The starting design was a 68-residue minibinder modelled with two helices lying against its target, the anaerobic ribonucleoside-triphosphate reductase-activating protein of a Bacillota bacterium. All structures and mutational effects described here came from computation, not from experiment.

Target sequence: MQVRLAGVKQESVTDGAGLRSVVYFQGCPHHCPGCHNPESHDPQAGYLCETGELLELLCNNQLIDGITLSGGEPLAQPDAALYLARAAKARGKSVWIYTGFTLEQVLQDDIKKSVLAYTDVLVDGTFVLAERDLSLPYRGSRNQRLLTRADWQA

Starting binder sequence: NNEEMYRMTLRQLKRKIKMLIKEYYEVEKSKSKNKKYKLKAIKKRIKVMKELYEEAKQMLEEVIKANQ

Co-folded model of the target and the binder:
């Protein structure tokens, strides 16, 4: 299937624990004031990539501990997010997802909820400039939460 | 906690660097026709991993300062 991207970073230590391949999704409905990547908001910008080819690019590096789905809003393209998360898990890679939706909102949407079955860590919540805290690992503002499977499987 | 996650990342990167160094010496001892190119590629990978290690270490130091 096709997925619209803003970009890829093949080796990152700042987008989750370990060494990660990062996918920056294009399109974001949240429109956070002070957003670090306002160019990622337009769902008609960026470029199209085939999900099977993207998976090979992300996971062909034996040194990678996992993938991170980030950028605009990964869960605005939930079928692509599901494909990548499931396929990465099948290859023994961990999955981190950054989303502007809250866990509670994700759990109300059947397709978005299905992605959590293949997610190890969810960083939820929109960026809130007034809550900005650069000392937080893997988060930009204090309202964002770093959640694990225990937080949604109970 | 946030410090523990960066410490885990540093430990994983150090392990990857050790693995690459071991691979370098194994290729260096081999009689491979592509030896020169293989050694250059591994050396580049080691350099990149060391740079990522320093980046993660800097992030840990910043977190420690922010928690004081």
């Amino acid at each position: 299937m096709q997925v619209r991207l803003a970009g890829v970073k093949q080796e990152s230590v700042t987008d989750g624990a370990g060494l990660r391949s990062v996918v920056y999704f294009q399109g974001c409905p949240h429109h956070c004031p002070g957003c670090h990547n306002p160019e990622s908001h337009d769902p008609q910008a960026g470029y199209l990539c085939e999900t099977g080819e993207l998976l090979e690019l992300l996971c062909n590096n034996q040194l990678i501990d996992g993938i991170t789905l980030s950028g605009g809003e990964p869960l605005a393209q939930p079928d692509a997010a599901l494909y990548l998360a499931r396929a990465a898990k099948a290859r023994g890679k961990s999955v981190w997802i950054y989303t502007g939706f809250t866990l509670e909102q994700v759990l109300q949407d059947d397709i978005k909820k299905s992605v959590l079955a293949y997610t190890d860590v969810l960083v939820d919540g929109t960026f809130v400039l007034a809550e900005r805290d650069l000392s937080l690992p893997y988060r930009g503002s204090r309202n964002q939460r770093l959640l694990t499977r225990a937080d949604w499987q109970a | 906690n946030n410090e523990e996650m960066y410490r885990m990342t540093l430990r994983q990167l150090k392990r990857k660097i050790k693995m690459l160094i071991k691979e370098y010496y194994e290729v260096e001892k081999s009689k491979s026709k592509n030896k020169k190119y293989k050694l250059k590629a591994i050396k580049k990978r080691i350099k990149v991993m060391k740079e990522l290690y320093e980046e993660a270490k800097q992030m840990l130091e910043e977190v420690i300062k922010a928690n004081q």

On the binder's first helix, N2, M5 and Y6 covered a target patch formed by W96, P137, Y138 and L146. Binder T9 hydrogen-bonded to the backbone of target G18, L13 rested on target V13 and L19, and K16 formed a salt bridge with target D65. The second helix added packing around target V13 and L19, and its R45 paired with target E11. Each variant was made from, and compared with, the best design up to that point, termed the reference.

When M5K+Y6L+A56V was assessed, the binder was predicted to fall far short of the reference. M5 had lain against target W96, Y138 and L146, Y6 against target P137 and Y138, and A56 against target V13, but the variant could not be placed reliably. Burying a charged lysine in a hydrophobic patch was a plausible cost, although the three mutations were not separated.

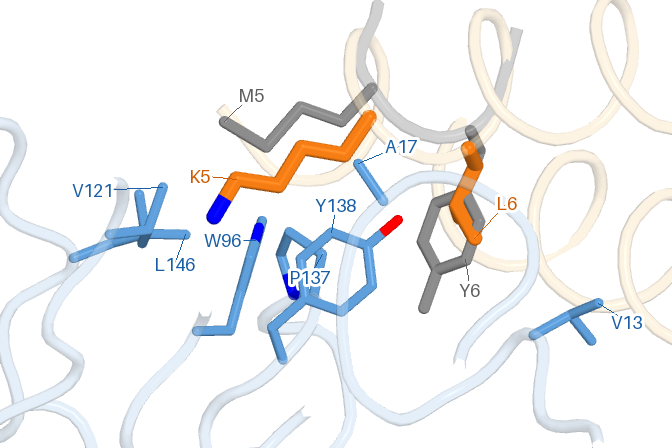
M5K and Y6L laid onto the reference pose near target W96, P137, Y138 and L146, with old side chains in gray, new ones in orange and target residues in blue. In every panel, a dashed line is a polar contact in that particular model; the text counts only contacts that most of the models share.

Swapping in T9D gave a weaker predicted binder. Threonine had touched target V13 and G18 while hydrogen-bonding to the G18 backbone, and with aspartate no dependable binding mode emerged. A carboxylate lacks both the hydroxyl donor and the methyl group of threonine, and was probably costly to strip of water so close to the target loop.

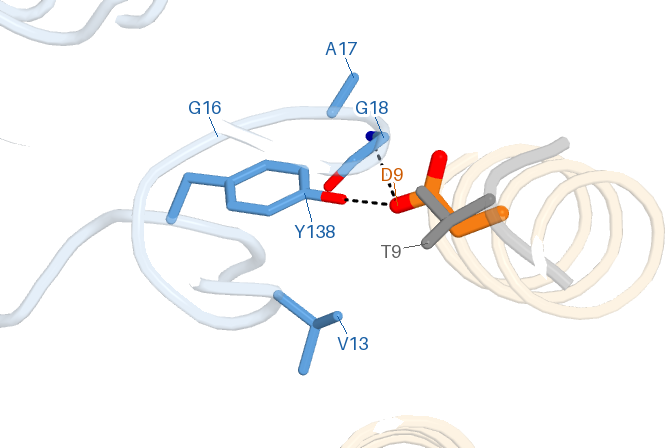
T9D beside target V13, G16, A17 and G18.

V63I yielded a binder expected to grip the target about as firmly as the reference. On the second helix, valine had only grazed target S135, whereas the longer isoleucine reached target P137, and binder N2 gained a hydrogen bond to target R139. These additions apparently counted for little, and the mutation was not kept.

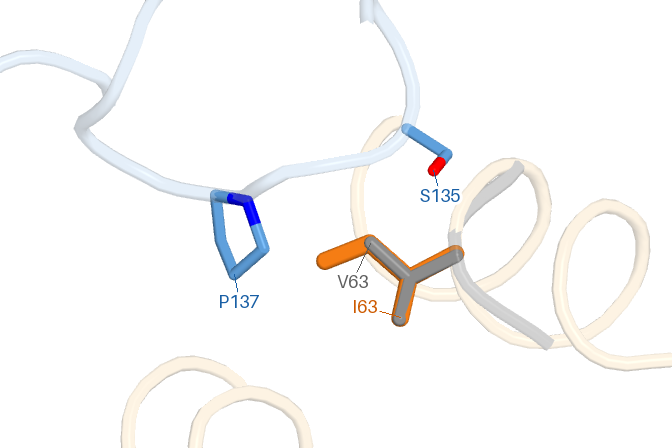
V63I with target S135 and P137.

Once M5F was in the sequence, predicted affinity was higher. Phenylalanine preserved the methionine's contacts with target W96, Y138 and L146 and extended them to A17 and V121. The broad, rigid ring probably filled this partly aromatic hollow more completely than a flexible chain could. This variant became the reference.

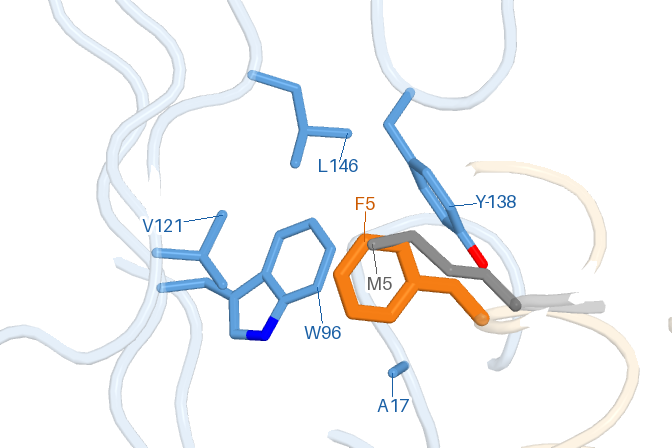
M5F among target A17, W96, V121, Y138 and L146.

T9N appeared to leave the computed affinity much lower. In place of the threonine's packing on target V13 and its bond to the G18 backbone, there was no trustworthy model of the complex. Because asparagine is neutral, charge alone could not account for both losses at this position, which suggested that the small, branched shape of threonine mattered.

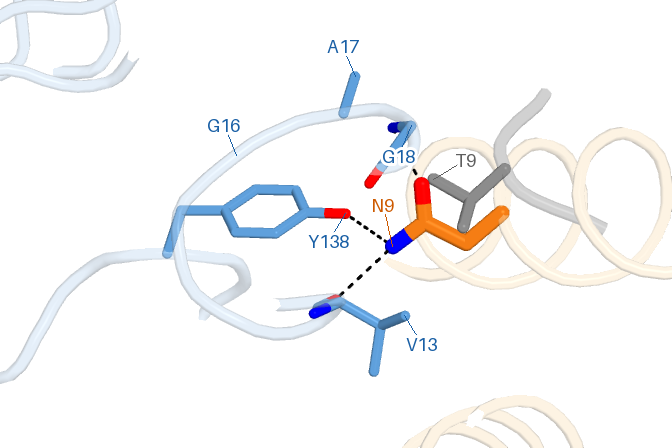
T9N beside target V13, G16, A17 and G18.

For the N2Y+Y6Q+L13F variant, modelled binding deteriorated sharply. In the reference, binder N2 and Y6 had both met target P137, Y6 had also met Y138, and binder L13 had touched target V13. The variant's position on the target was uncertain. Losing a hydrophobic surface at binder position 6, or crowding from either new ring, could have been responsible.

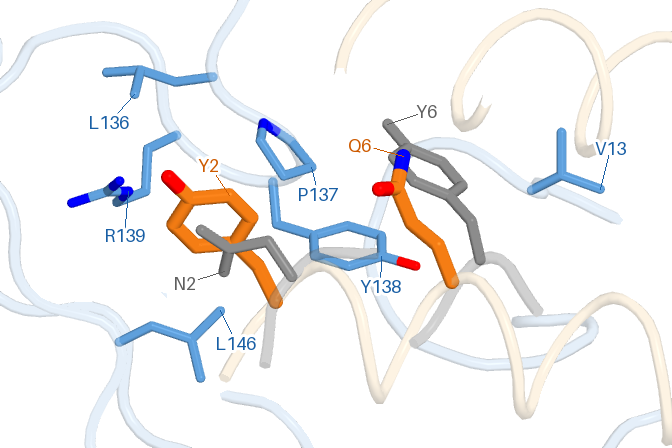
N2Y and Y6Q near target L136, P137, Y138 and R139.

On assessment of M8R, the binder underperformed the reference in predicted binding. Methionine and arginine alike only brushed target A17 from the first helix, so the contacts did not explain the decline. The mutation may have brought a charge to the rim of the interface without providing a partner for it.

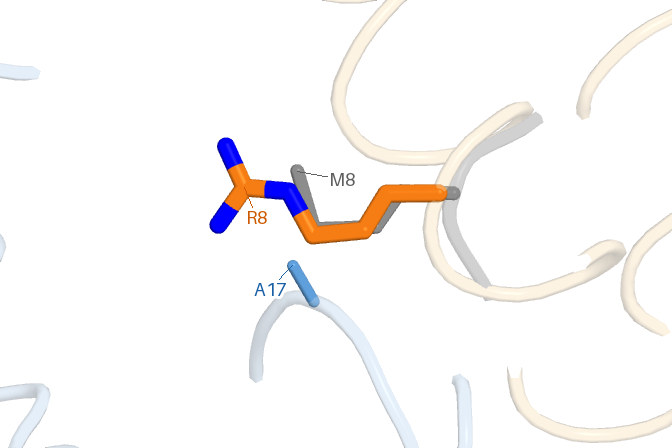
M8R next to target A17.

Introducing N2T+Y6F+E23Q produced a much stronger predicted binder. T2 retained the asparagine's contact with target P137 and added Y138, while F6 covered the same two target residues as the tyrosine had. Binder position 23 made no lasting contact before or after. A closer, less polar fit over the proline and tyrosine rings was a reasonable interpretation, but no single mutation could be credited. All three were carried into the new reference.

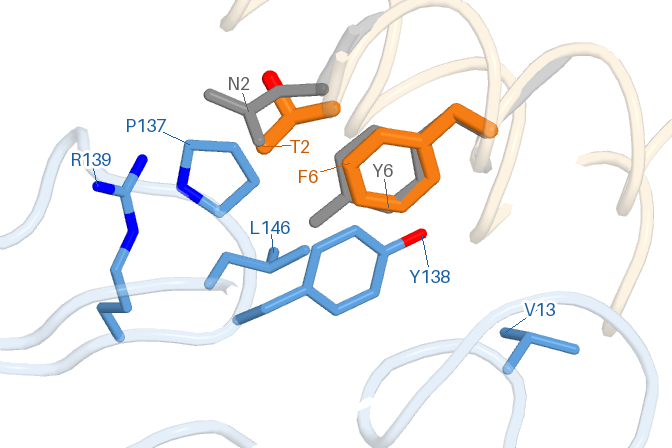
N2T and Y6F near target V13, P137 and Y138.

K16W+L52N gave a binder computed to hold the target far less firmly. K16 had laid its aliphatic stem on target L19 and L63 and had bonded to both the L63 backbone and D65, while binder L52 had covered target V13. No credible pose was found for the variant. Tryptophan could not reproduce the salt bridge, making it a likely culprit, though the polar asparagine may have contributed.

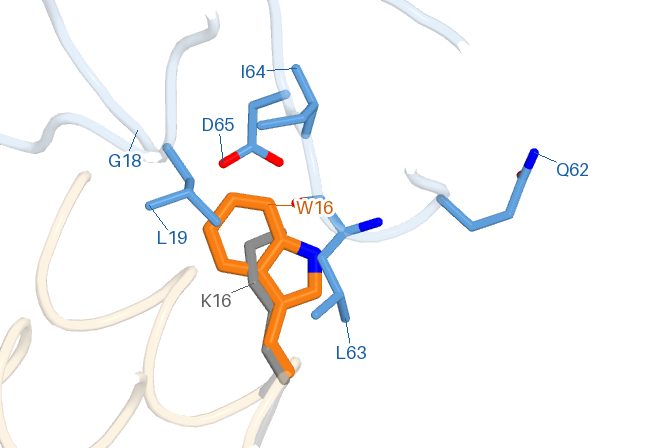
K16W laid onto the reference pose, with target L19, L63 and D65.

With L52H in place, predicted affinity was essentially unchanged. Histidine maintained the leucine's contact with target V13, reached L19 and hydrogen-bonded to E11. Elsewhere, binder L13 gained contact with target L19, and binder Q12 lost contact with target D65. The gains may have been offset by that loss or by partial burial of a polar ring, and leucine was retained.

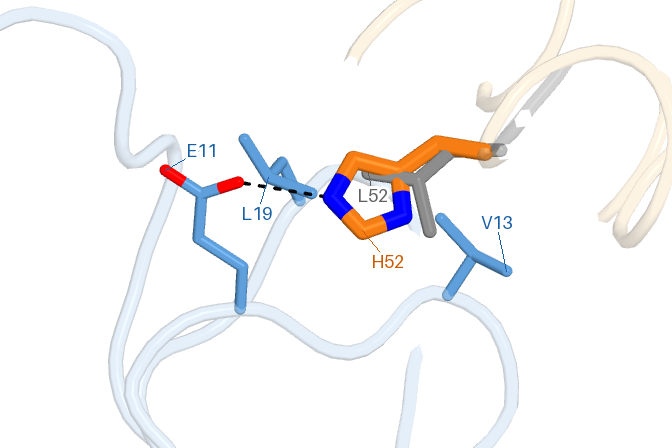
L52H with target E11, V13 and L19.

F6W seemed to leave the modelled affinity far lower. Tryptophan still lay on target P137 and Y138, as phenylalanine had, and also touched V13 and T14, so no lost contact accounted for the result. The larger indole may have been too bulky to sit comfortably between these two target loops.

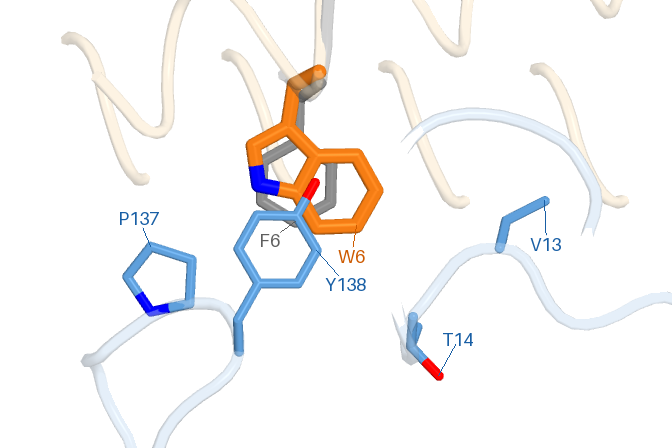
F6W with target V13, T14, P137 and Y138.

For Q12N+L52K+A66K, binding was predicted to deteriorate greatly. Shortening binder Q12 to asparagine removed its packing against target D65, and K52 did not maintain the leucine's contact with target V13. Binder position 66 had no persistent partner in either the reference or the variant. The two lost contacts offered a likely explanation, but their shares could not be assigned.

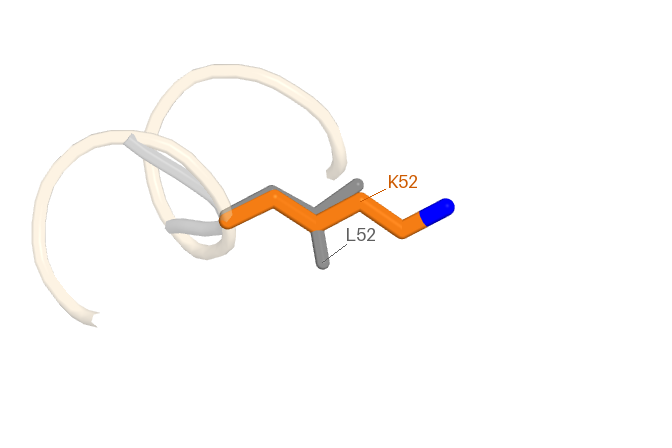
L52K with the reference binder laid onto the variant's pose and no target residue near enough to be drawn.

When F6L+M8Y was evaluated, the binder was predicted to outperform the reference. Leucine preserved the contacts with target P137 and Y138, indicating that they did not require an aromatic ring. Where methionine had scarcely reached target A17, tyrosine lay against both A17 and G18. Such small residues leave the backbone accessible to a flat ring, which may explain the gain, although neither mutation was tested alone. Both were carried forward as the new reference.

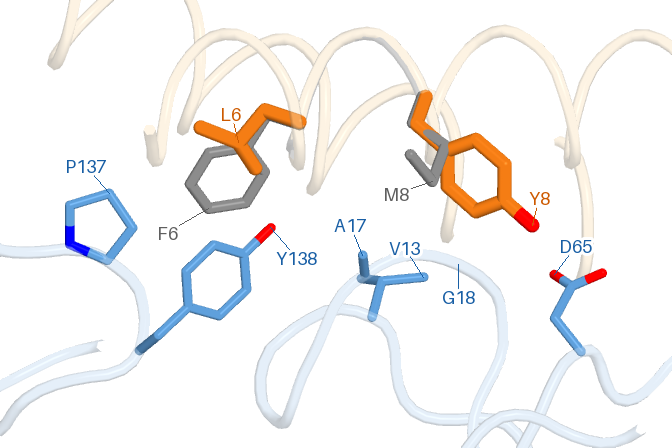
F6L and M8Y with target A17, G18, P137 and Y138.

Swapping in T9Q+Q12N left a far weaker predicted binder. Q9 hydrogen-bonded to the target backbone at V13 and G16 as well as G18, and its packing shifted from V13 toward A17. N12 exchanged packing on target D65 for a hydrogen bond, and binder L20 gained contact with target L63. However, binder T2 and L6 both lost target Y138, and F5 lost target V121. Accommodating the longer glutamine may have displaced the start of the helix, trading hydrophobic packing for less valuable polar bonds.

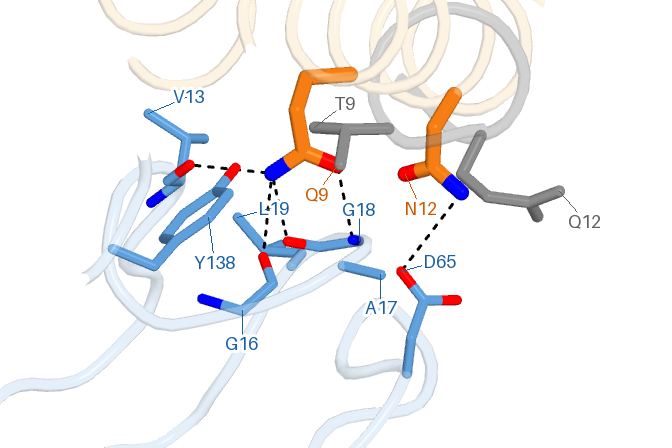
T9Q and Q12N with target V13, G16, G18, D65 and Y138.

V48Y+L52K yielded a binder that, by computation, gripped the target about as firmly as the reference. Tyrosine rested against target E11, which valine had only skimmed, and lysine kept the contact with target V13, presumably through its methylene groups. This part of the second helix appeared permissive, though opposing effects could have cancelled. Neither mutation was adopted.

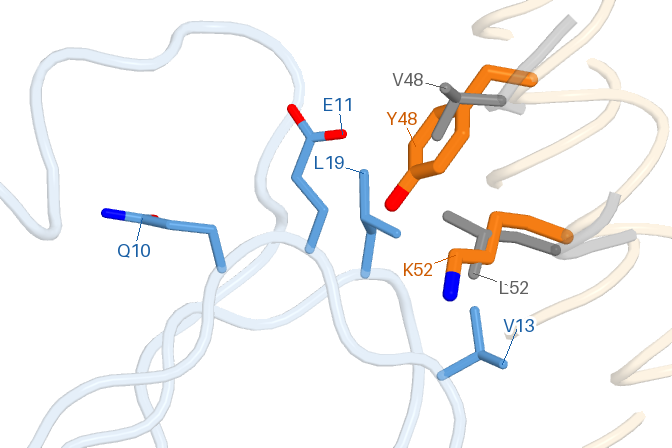
V48Y and L52K near target Q10, E11, V13 and L19.

Once Y8F was introduced, expected affinity stayed about where it had been. Phenylalanine covered target A17 and G18 just as tyrosine did, suggesting that the ring supplied the useful contact and that the hydroxyl added little. Tyrosine was retained.

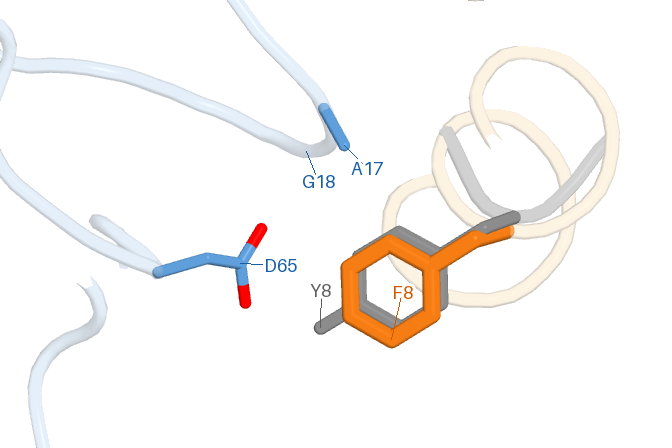
Y8F with target A17, G18 and D65.

The best design overall was therefore the one reached with F6L+M8Y. It differed from the start by N2T+M5F+Y6L+M8Y+E23Q, had a confidently modelled interface and was predicted to bind far better than the starting design.

Final binder sequence: NTEEFLRYTLRQLKRKIKMLIKQYYEVEKSKSKNKKYKLKAIKKRIKVMKELYEEAKQMLEEVIKANQ

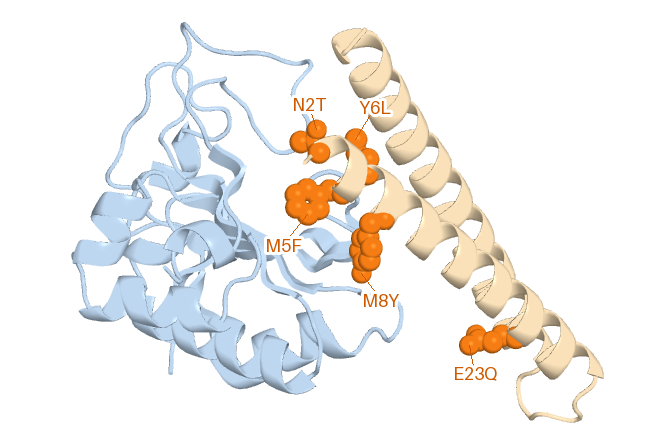
The final complex, with the target in pale blue, the binder in pale orange and side chains that differ from the start as orange spheres.

Taken together, the predictions favored a binder whose first helix presented well-fitted hydrophobic groups to the target. They preferred phenylalanine at position 5, against target A17, W96, V121 and Y138, and a ring of tyrosine or phenylalanine at position 8, over target A17 and G18. In the better designs, target P137 and Y138 were covered by threonine at binder position 2 and by leucine or phenylalanine at position 6. The predictions also favored keeping two polar anchors, binder T9 at the backbone of target G18 and binder K16 at target L63 and D65, although K16 was only changed alongside another mutation. On the second helix, R45 remained paired with target E11 but was never varied, while positions 48, 52 and 63 accepted some substitutions without benefit.

The predictions disfavored replacing T9, placing arginine at position 8 and enlarging position 6 to tryptophan. On the weaker evidence of combined mutations, they also argued against a charge at position 5 or a polar amide at position 6. Additional contacts and hydrogen bonds were no guarantee of better predicted binding, least of all when they came at the expense of packing at the start of the first helix.